# Side-chain chemistry at the interface between a minibinder and a WYL domain-containing protein

A surface that mixes hydrocarbon with charge poses a particular chemical problem: a binder must cover the nonpolar groups without leaving the polar ones deprived of both water and partners. The site considered here, on a WYL domain-containing protein from Bacillota, was such a surface. It comprised a helix bearing leucines and acidic residues, strands with aromatic side chains, and an isoleucine-containing loop. Every structure and every effect on binding described here was predicted by computation, not measured.

Target sequence, possibly one domain of the protein: MDEQMLLMFADAIERKRLLRVTFTTRSGEERSRRCAPLDLAPSERAKIKFYKYHKWDLDIEPRPHFLSLSPEQVVQLEITTESFMPEQIVTWARKNPWTIIRDWGSLS

Starting minibinder of 74 residues: MKFSKATQEAIEILKIEDPKERTRRGIAHFKKNPDDRFLQKYGVPVILFFARFYGVGKKEIKELEEILEADRAR

The predicted pose of the binder on its target:
């Protein structure tokens, strides 16, 4: 577990800061993308609990898209100087509450 | 990123392997540092996430929720 990365991710959620995320694809390729942090998503496979970083990838073609990364895929997180507006990112109806508590006004 | 001394201690608490001990140590740490905005705003939600994720007892979860609510009331 990368404890510093977890705290940086939570910080970026609360402060509405974009992250530069360096990660490895399942095919082994390294990618670097600007992402809005969304949540830590609990999951389970074969009774083994794990969690994923849910993000909104701003750099993916042809248009911004949801990105779910397991912790082992994340090589580096860097908080950027850019901010985002949650209302411009979260355009879907949320089914479940966020697991990382944040103050995003009506989108909290 | 530079972290305060109190935040560095929270990072060490997050390394504790036993979820219940980690949560109890986190709660004690947050109560000792009620004015540390980084811990209250970002540390508490992370410890709460893992407390719920690993199924730590309801008492600990309620204490974390109370800490979070007290911070937001300020």
């Amino acid at each position: 577990m990368d404890e510093q990365m977890l705290l940086m991710f939570a910080d970026a959620i609360e402060r509405k800061r974009l992250l530069r995320v360096t990660f490895t694809t399942r095919s082994g390729e390294e990618r670097s993308r600007r992402c809005a942090p969304l949540d830590l998503a609990p999951s389970e496979r074969a009774k083994i609990k794990f969690y994923k970083y849910h993000k909104w990838d701003l750099d993916i073609e042809p248009r911004p898209h949801f990105l779910s990364l397991s912790p082992e895929q994340v090589v580096q997180l860097e908080i950027t100087t850019e901010s985002f507006m949650p209302e411009q990112i979260v355009t879907w109806a949320r089914k479940n509450p966020w697991t990382i508590i944040r103050d995003w006004g009506s989108l909290s | 990123m530079k972290f305060s001394k109190a935040t560095q201690e929270a990072i060490e608490i997050l390394k504790i392997e036993d979820p219940k001990e980690r949560t109890r140590r986190g709660i004690a740490h947050f109560k000792k540092n009620p004015d540390d905005r980084f811990l209250q705003k970002y540390g508490v939600p992370v410890i709460l996430f893992f407390a719920r994720f690993y199924g730590v007892g309801k008492k600990e979860i309620k204490e974390l929720e109370e800490i979070l609510e007290a911070d937001r009331a300020r």

In the starting model, the binder's N-terminal loop and helix 1 lay against the target helix, helix 3 extended across the site, and helix 4 reached the target loop. A script chose the mutations, and each trial was made from, and compared with, the working design, meaning the best design up to that point.

## Trial 1: P45N

Binder P45, in helix 3, only grazed target I100 and I101. Its mutation to asparagine improved predicted binding and was carried forward. N45 packed against I101 and hydrogen-bonded to its backbone. Elsewhere, binder R72 gained a salt bridge with target E14, while binder Y42 lost contact with target R15. The small amide probably satisfied a backbone group to which proline could offer nothing, although removing proline may also have relaxed the helix.

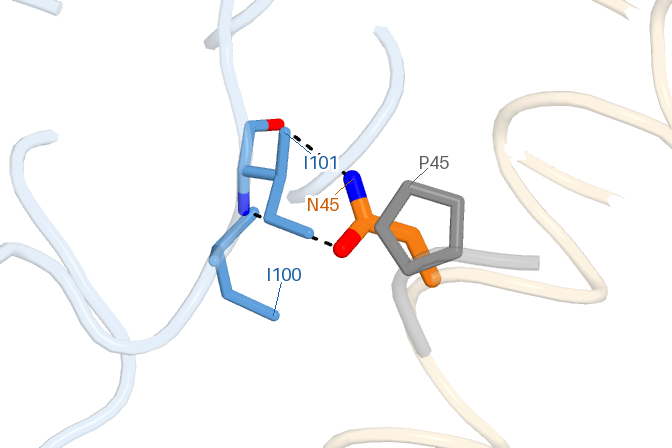
P45N is shown beside target I100 and I101, with the old side chain in gray, the new one in orange and target residues in blue. Here and below, any dashes link polar atoms that lie close in one sampled model; the text counts only contacts that most of the models share.

## Trial 2: L14Y

Tyrosine replaced binder L14, a helix 1 residue that rested against target E3 and L7. The result was a large predicted loss, and the mutation was discarded. The complex could not be modelled with confidence, so no new contacts could be assigned. A long, rigid ring may not have fitted the space that leucine occupied.

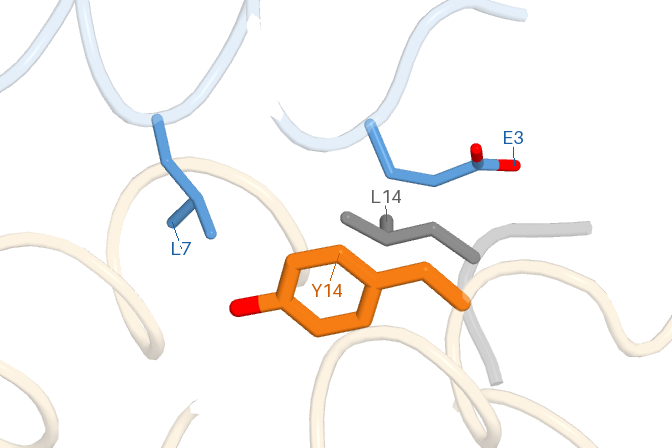
L14Y is shown with target E3 and L7.

## Trial 3: F50R

Binder F50, which lay against target L6 and Y51 from helix 3, was mutated to arginine. Predicted binding was reduced, and phenylalanine stayed. R50 made only marginal contact with the same residues, while binder F53 gained contact with target Y51 and lost a backbone hydrogen bond to target K49. A flexible, charged side chain was probably a poor cover for this largely nonpolar patch.

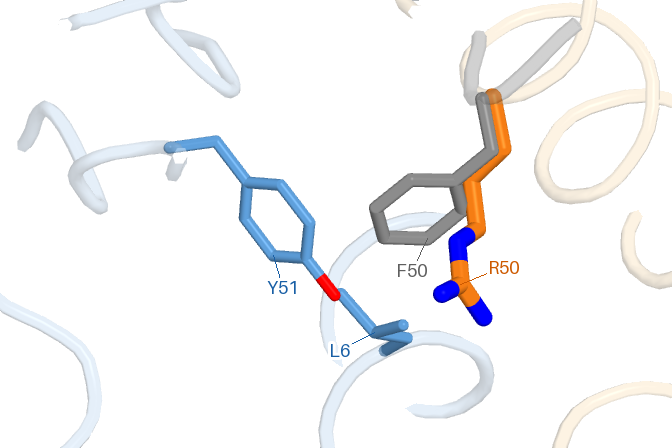
Target L6 and Y51 are drawn beside the F50R mutation.

## Trial 4: F49Y

This mutation added a hydroxyl to binder F49, whose ring projected from helix 3 among target L40, Y51, T99 and I100. The variant was far inferior by the score and was not kept. It yielded no reliable binding geometry. One plausible explanation is that the enclosed ring had neither room for an extra oxygen nor a hydrogen-bonding partner to compensate for burying it.

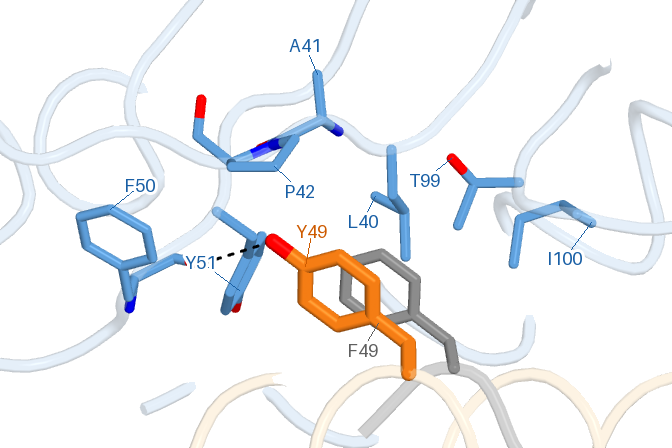
F49Y is shown among target L40, A41, P42, F50, Y51, T99 and I100.

## Trial 5: L14D

Binder L14, in contact with target E3 and L7, was next changed to aspartate. The mutation was predicted to be very harmful and was rejected; the binder's placement on the target became uncertain. Aspartate would have removed nonpolar surface and brought negative charge near E3. Together with the tyrosine result, this suggested a preference for a medium-sized aliphatic side chain.

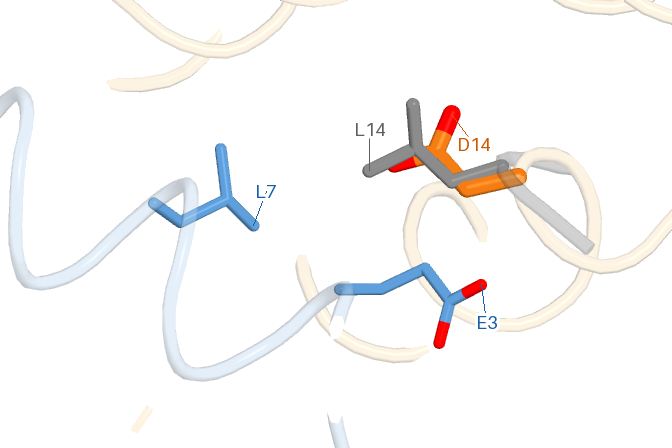
L14D appears alongside target E3 and L7.

## Trial 6: F3V

In the binder's N-terminal loop, F3 leaned on target Q4. Replacing it with valine was predicted to diminish binding, so F3 remained. V3 scarcely reached Q4, and the salt bridge between binder R72 and target E14 disappeared. The shorter side chain probably covered too little surface, although the local contacts did not explain the lost salt bridge.

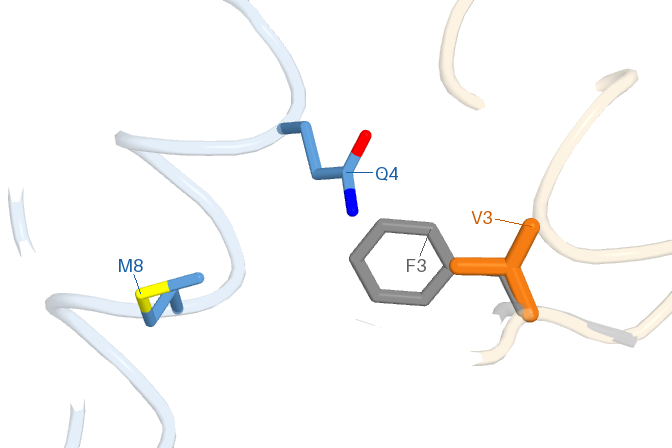
F3V is shown with target Q4 and M8.

## Trial 7: F53R

Arginine replaced binder F53, a helix 3 residue that contacted target P42, K49 and F50 and made a backbone hydrogen bond to K49. The variant was inferior by the score and was set aside. R53 kept only P42 of these partners and hydrogen-bonded to the backbone of target S43. Binder L14 gained a backbone hydrogen bond to target K49, binder R22 came against that same lysine, and the binder's R72 salt bridge was lost. Reduced nonpolar packing and the approach of like charges may have outweighed the new hydrogen bonds.

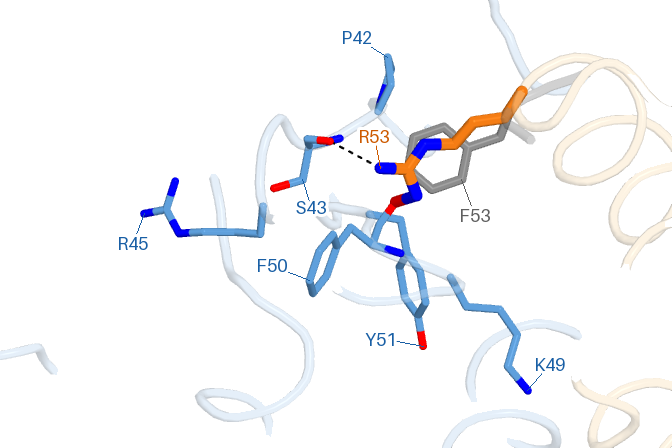
F53R is drawn with target P42, S43, R45, K49, F50 and Y51.

## Trial 8: N45K

Binder N45, which touched target I101 and hydrogen-bonded to its backbone, was mutated to lysine. A predicted loss followed, and asparagine was retained. K45 preserved both interactions, but binder Y42 lost its packing against target A10 and D11 and its hydrogen bond to D11. The longer side chain may therefore have reached the loop at the expense of its neighbour one helical turn away.

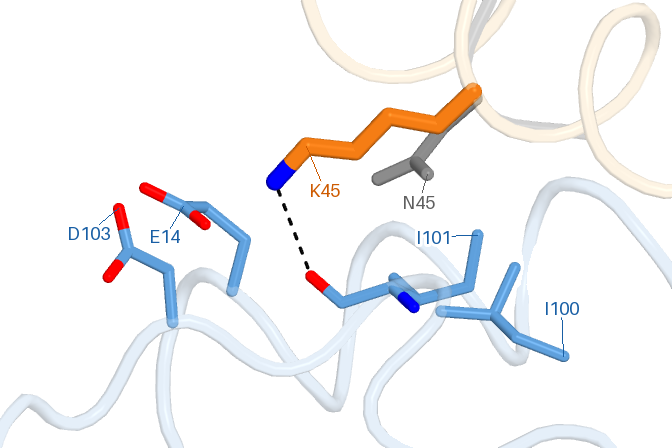
N45K is shown near target E14, I100, I101 and D103.

## Trial 9: R72D

Binder R72, in helix 4, formed a salt bridge with target E14, and mutation to aspartate reversed its charge. This was predicted to be harmful and was not adopted. D72 made no persistent contact with the target, and binder K41 paired with E14 instead. That substitute apparently did not make up for placing a negative charge near an acidic surface.

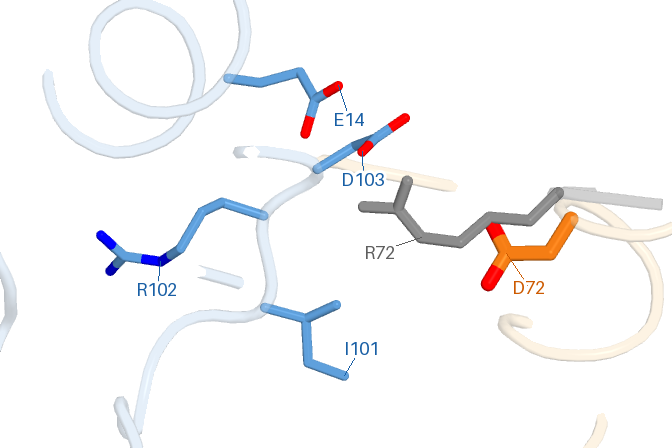
R72D appears with target E14, I101, R102 and D103.

## Trial 10: N45F

Phenylalanine was tried in place of binder N45, the hydrogen-bonding partner of the target I101 backbone. Predicted binding was reduced, leaving the working design as it was. F45 lay against target T99 and I100 without that bond. Binder Y42 also lost its packing and hydrogen bond with target D11, and binder K15 parted from target E3. As with lysine, extra bulk seemed to disturb contacts elsewhere.

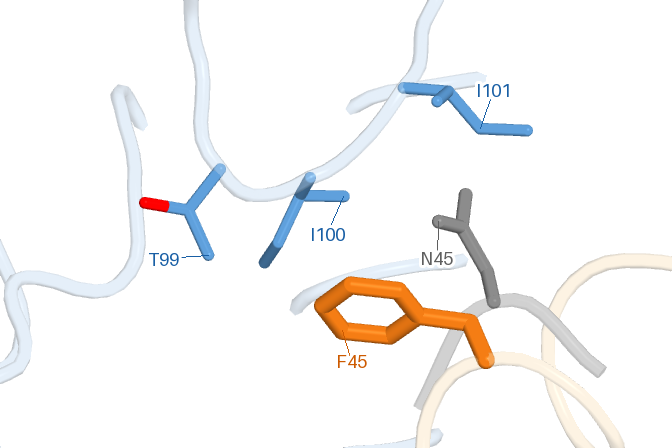
Target T99, I100 and I101 are drawn around the N45F mutation.

## Trial 11: L68V

Binder L68, which touched target I101 from helix 4, was shortened to valine. Predicted binding was essentially unchanged, and the working design kept leucine. V68 still reached I101, suggesting that either aliphatic side chain could supply this contact.

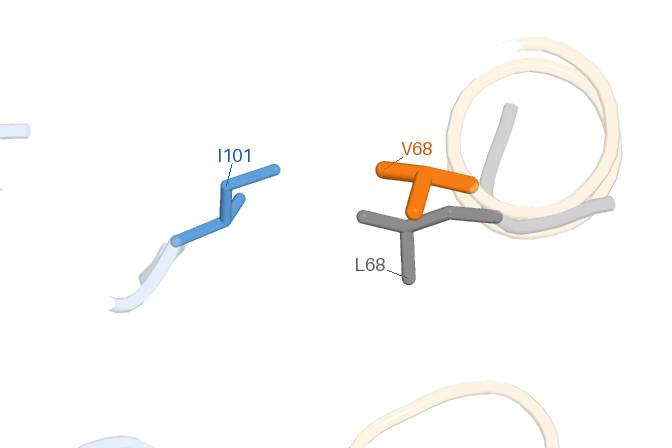
L68V is shown beside target I101.

## Trial 12: K41R and Y42H

Two neighbours in binder helix 3 were mutated together, K41 to arginine and Y42 to histidine. K41 had no lasting target contact, whereas Y42 lay against target A10, D11 and E14 and hydrogen-bonded to D11. The pair produced a large predicted gain, and both mutations entered the working design.

R41 packed against E14, and H42 retained the tyrosine's contacts, including the hydrogen bond. Binder N45 gained contact with target I100, binder F49 exchanged target I100 for A41, and binder R72 reached target I101. The smaller ring may have let helix 3 settle more favorably, but neither mutation was tested alone, so the gain could not be assigned to either.

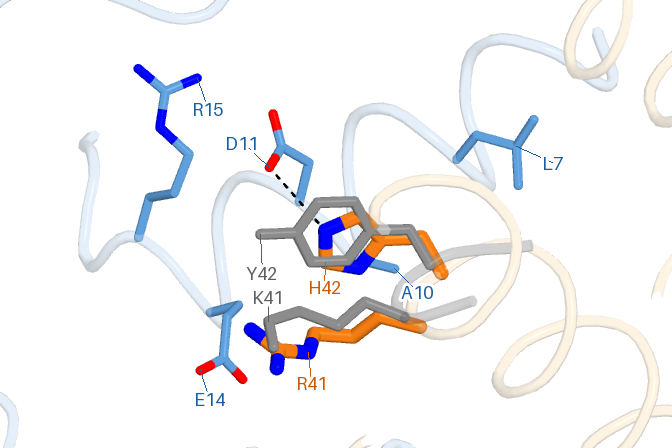
Y42H and K41R are shown with target L7, A10, D11, E14 and R15.

## Trial 13: N45Y

Binder N45, now touching target I100 and I101 and still bonded to the I101 backbone, was changed to tyrosine. The mutation was predicted to diminish binding greatly and was dropped. Y45 kept only the packing against I101. The contacts of binder R41, F49 and R72 with target E14, A41 and I101, respectively, were also lost. A bulky ring here probably undid much of the fit gained in the preceding trial.

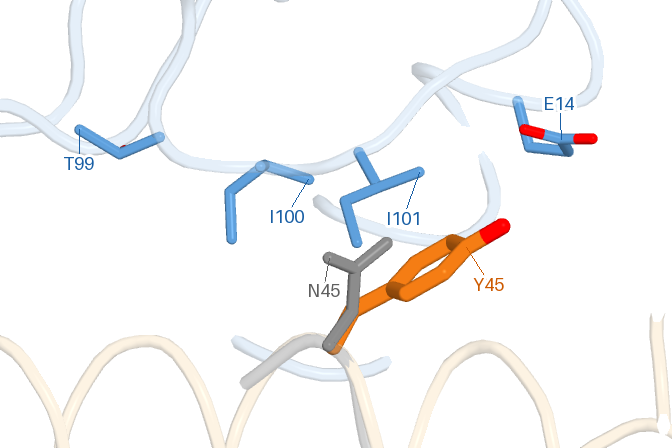
N45Y is drawn with target E14, T99, I100 and I101.

## Trial 14: G26A

Alanine replaced binder G26, a helix 2 residue with no sustained target contact. The mutation was predicted to be harmless, but offered no clear advantage and was not retained. A26 likewise stayed out of the interface, which probably explained why the added methyl group mattered so little.

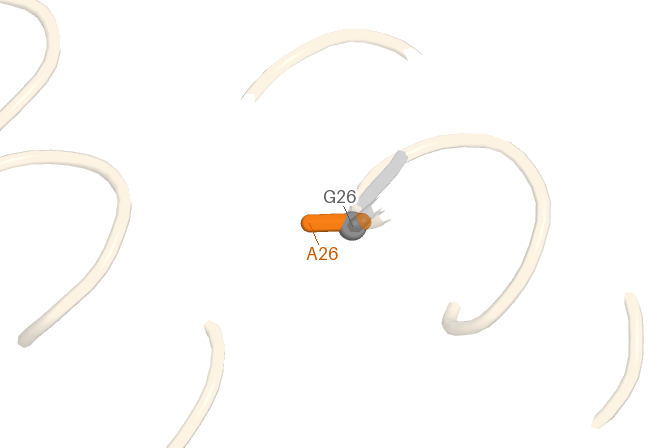
G26A is shown with no target residue close enough to be drawn.

## Trial 15: F53M

Binder F53, still against target P42, K49 and F50 and making its backbone hydrogen bond to K49, was mutated to methionine. The variant was superior by the score and became the working design. M53 contacted the same residues without the hydrogen bond, which was evidently dispensable. Methionine may have conformed to this surface better than a rigid ring while preserving the nonpolar character that arginine lacked.

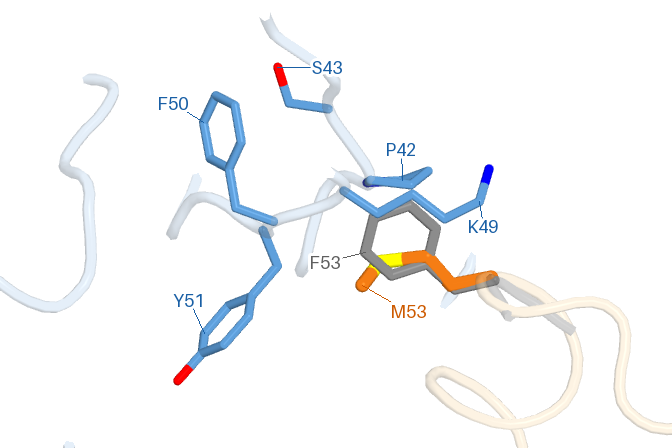
F53M appears among target P42, S43, K49, F50 and Y51.

## Trial 16: F38Y

Binder F38, lying against target L7 and D11 from helix 3, was converted to tyrosine. Predicted binding remained about the same, so phenylalanine was kept. Y38 preserved both contacts, although binder M53 lost touch with target K49. The hydroxyl could presumably remain solvated here, in contrast to the one introduced at binder position 49.

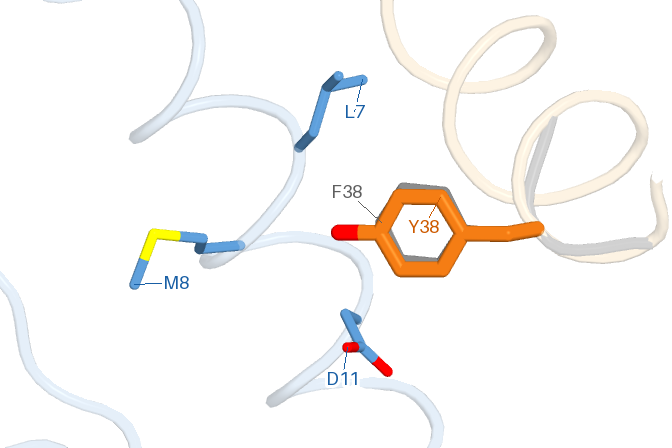
F38Y is shown with target L7, M8 and D11.

## Trial 17: K15A and R41P

Alanine replaced binder K15, which touched target E3 from helix 1, and proline replaced binder R41, which by now both packed against target E14 and formed a salt bridge with it. Together the mutations were predicted to be harmless, though neither was carried forward. A15 still touched E3, P41 had no stable target contact, and binder M53 lost contact with target K49. Neither positive charge appeared essential, although opposing effects of the two mutations could have cancelled.

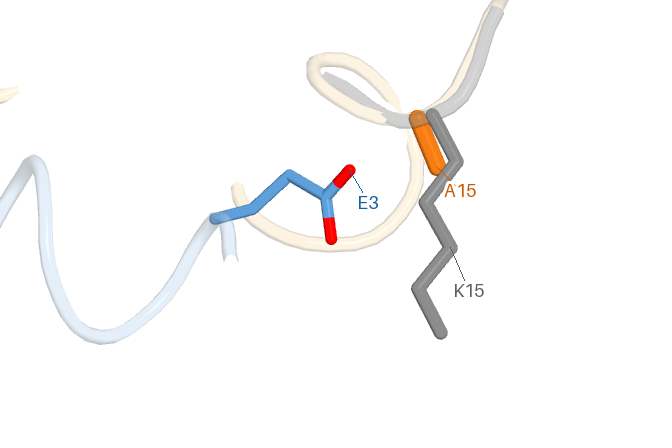
K15A is shown beside target E3.

## Trial 18: H42F

Binder H42, which contacted target A10, D11 and E14 and hydrogen-bonded to D11, was mutated to phenylalanine. The outcome was a predicted loss, and histidine stayed. F42 preserved the packing but not the hydrogen bond. Binder I11 and F50 gained contacts with target E3 and M1, respectively, while binder L14 and M53 lost theirs with target L7 and K49. Since both tyrosine and histidine had bonded to D11, a ring covering this carboxylate probably benefited from carrying a donor.

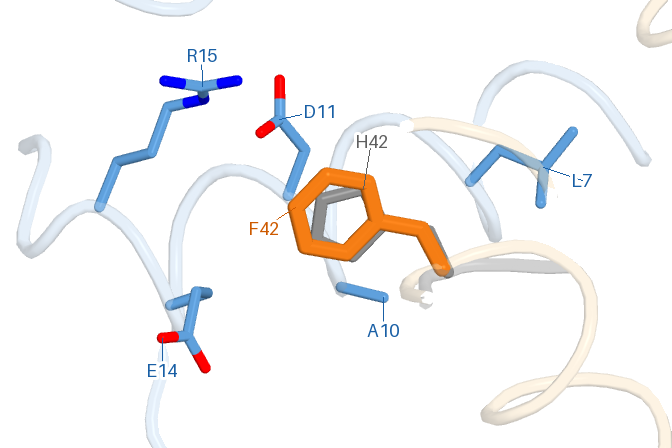
H42F is drawn with target L7, A10, D11, E14 and R15.

## The final design and the preferences of the site

The best design overall was that of trial 15, which carried K41R, Y42H, P45N and F53M. It was far superior to the starting design by the score, and its interface was predicted with confidence.

Final sequence: MKFSKATQEAIEILKIEDPKERTRRGIAHFKKNPDDRFLQRHGVNVILFFARMYGVGKKEIKELEEILEADRAR

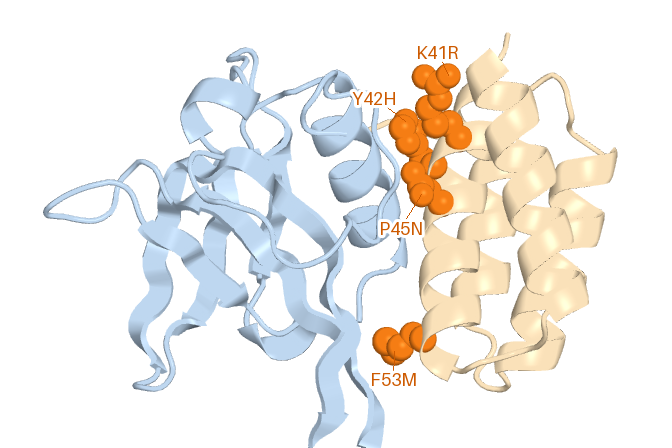
The whole final complex is shown with the target in pale blue, the binder in pale orange and the side chains that differ from the start as orange spheres.

The predictions favored an interface carried mainly by binder helix 3, with nonpolar side chains facing the target strands. Phenylalanine was preferred at binder position 49, against target L40, A41, P42, Y51 and T99, and at position 50, against target L6 and Y51. Methionine suited position 53. On the target helix, the models favored leucine at binder position 14 and the reach of phenylalanine at position 3.

Around this nonpolar core, the predictions favored compact hydrogen-bonding residues: binder N45 for the target I101 backbone, and binder H42, introduced together with R41, for target D11. Arginine was preferred to aspartate at binder position 72. Binder positions 26, 38 and 68 tolerated the conservative mutations tried, and positions 15 and 41 tolerated a joint replacement.

The changes to avoid, according to the predictions, were charge at binder positions 14, 50 and 53, tyrosine at 14 or 49, a long or bulky side chain at 45, and a ring without a hydrogen-bond donor at 42.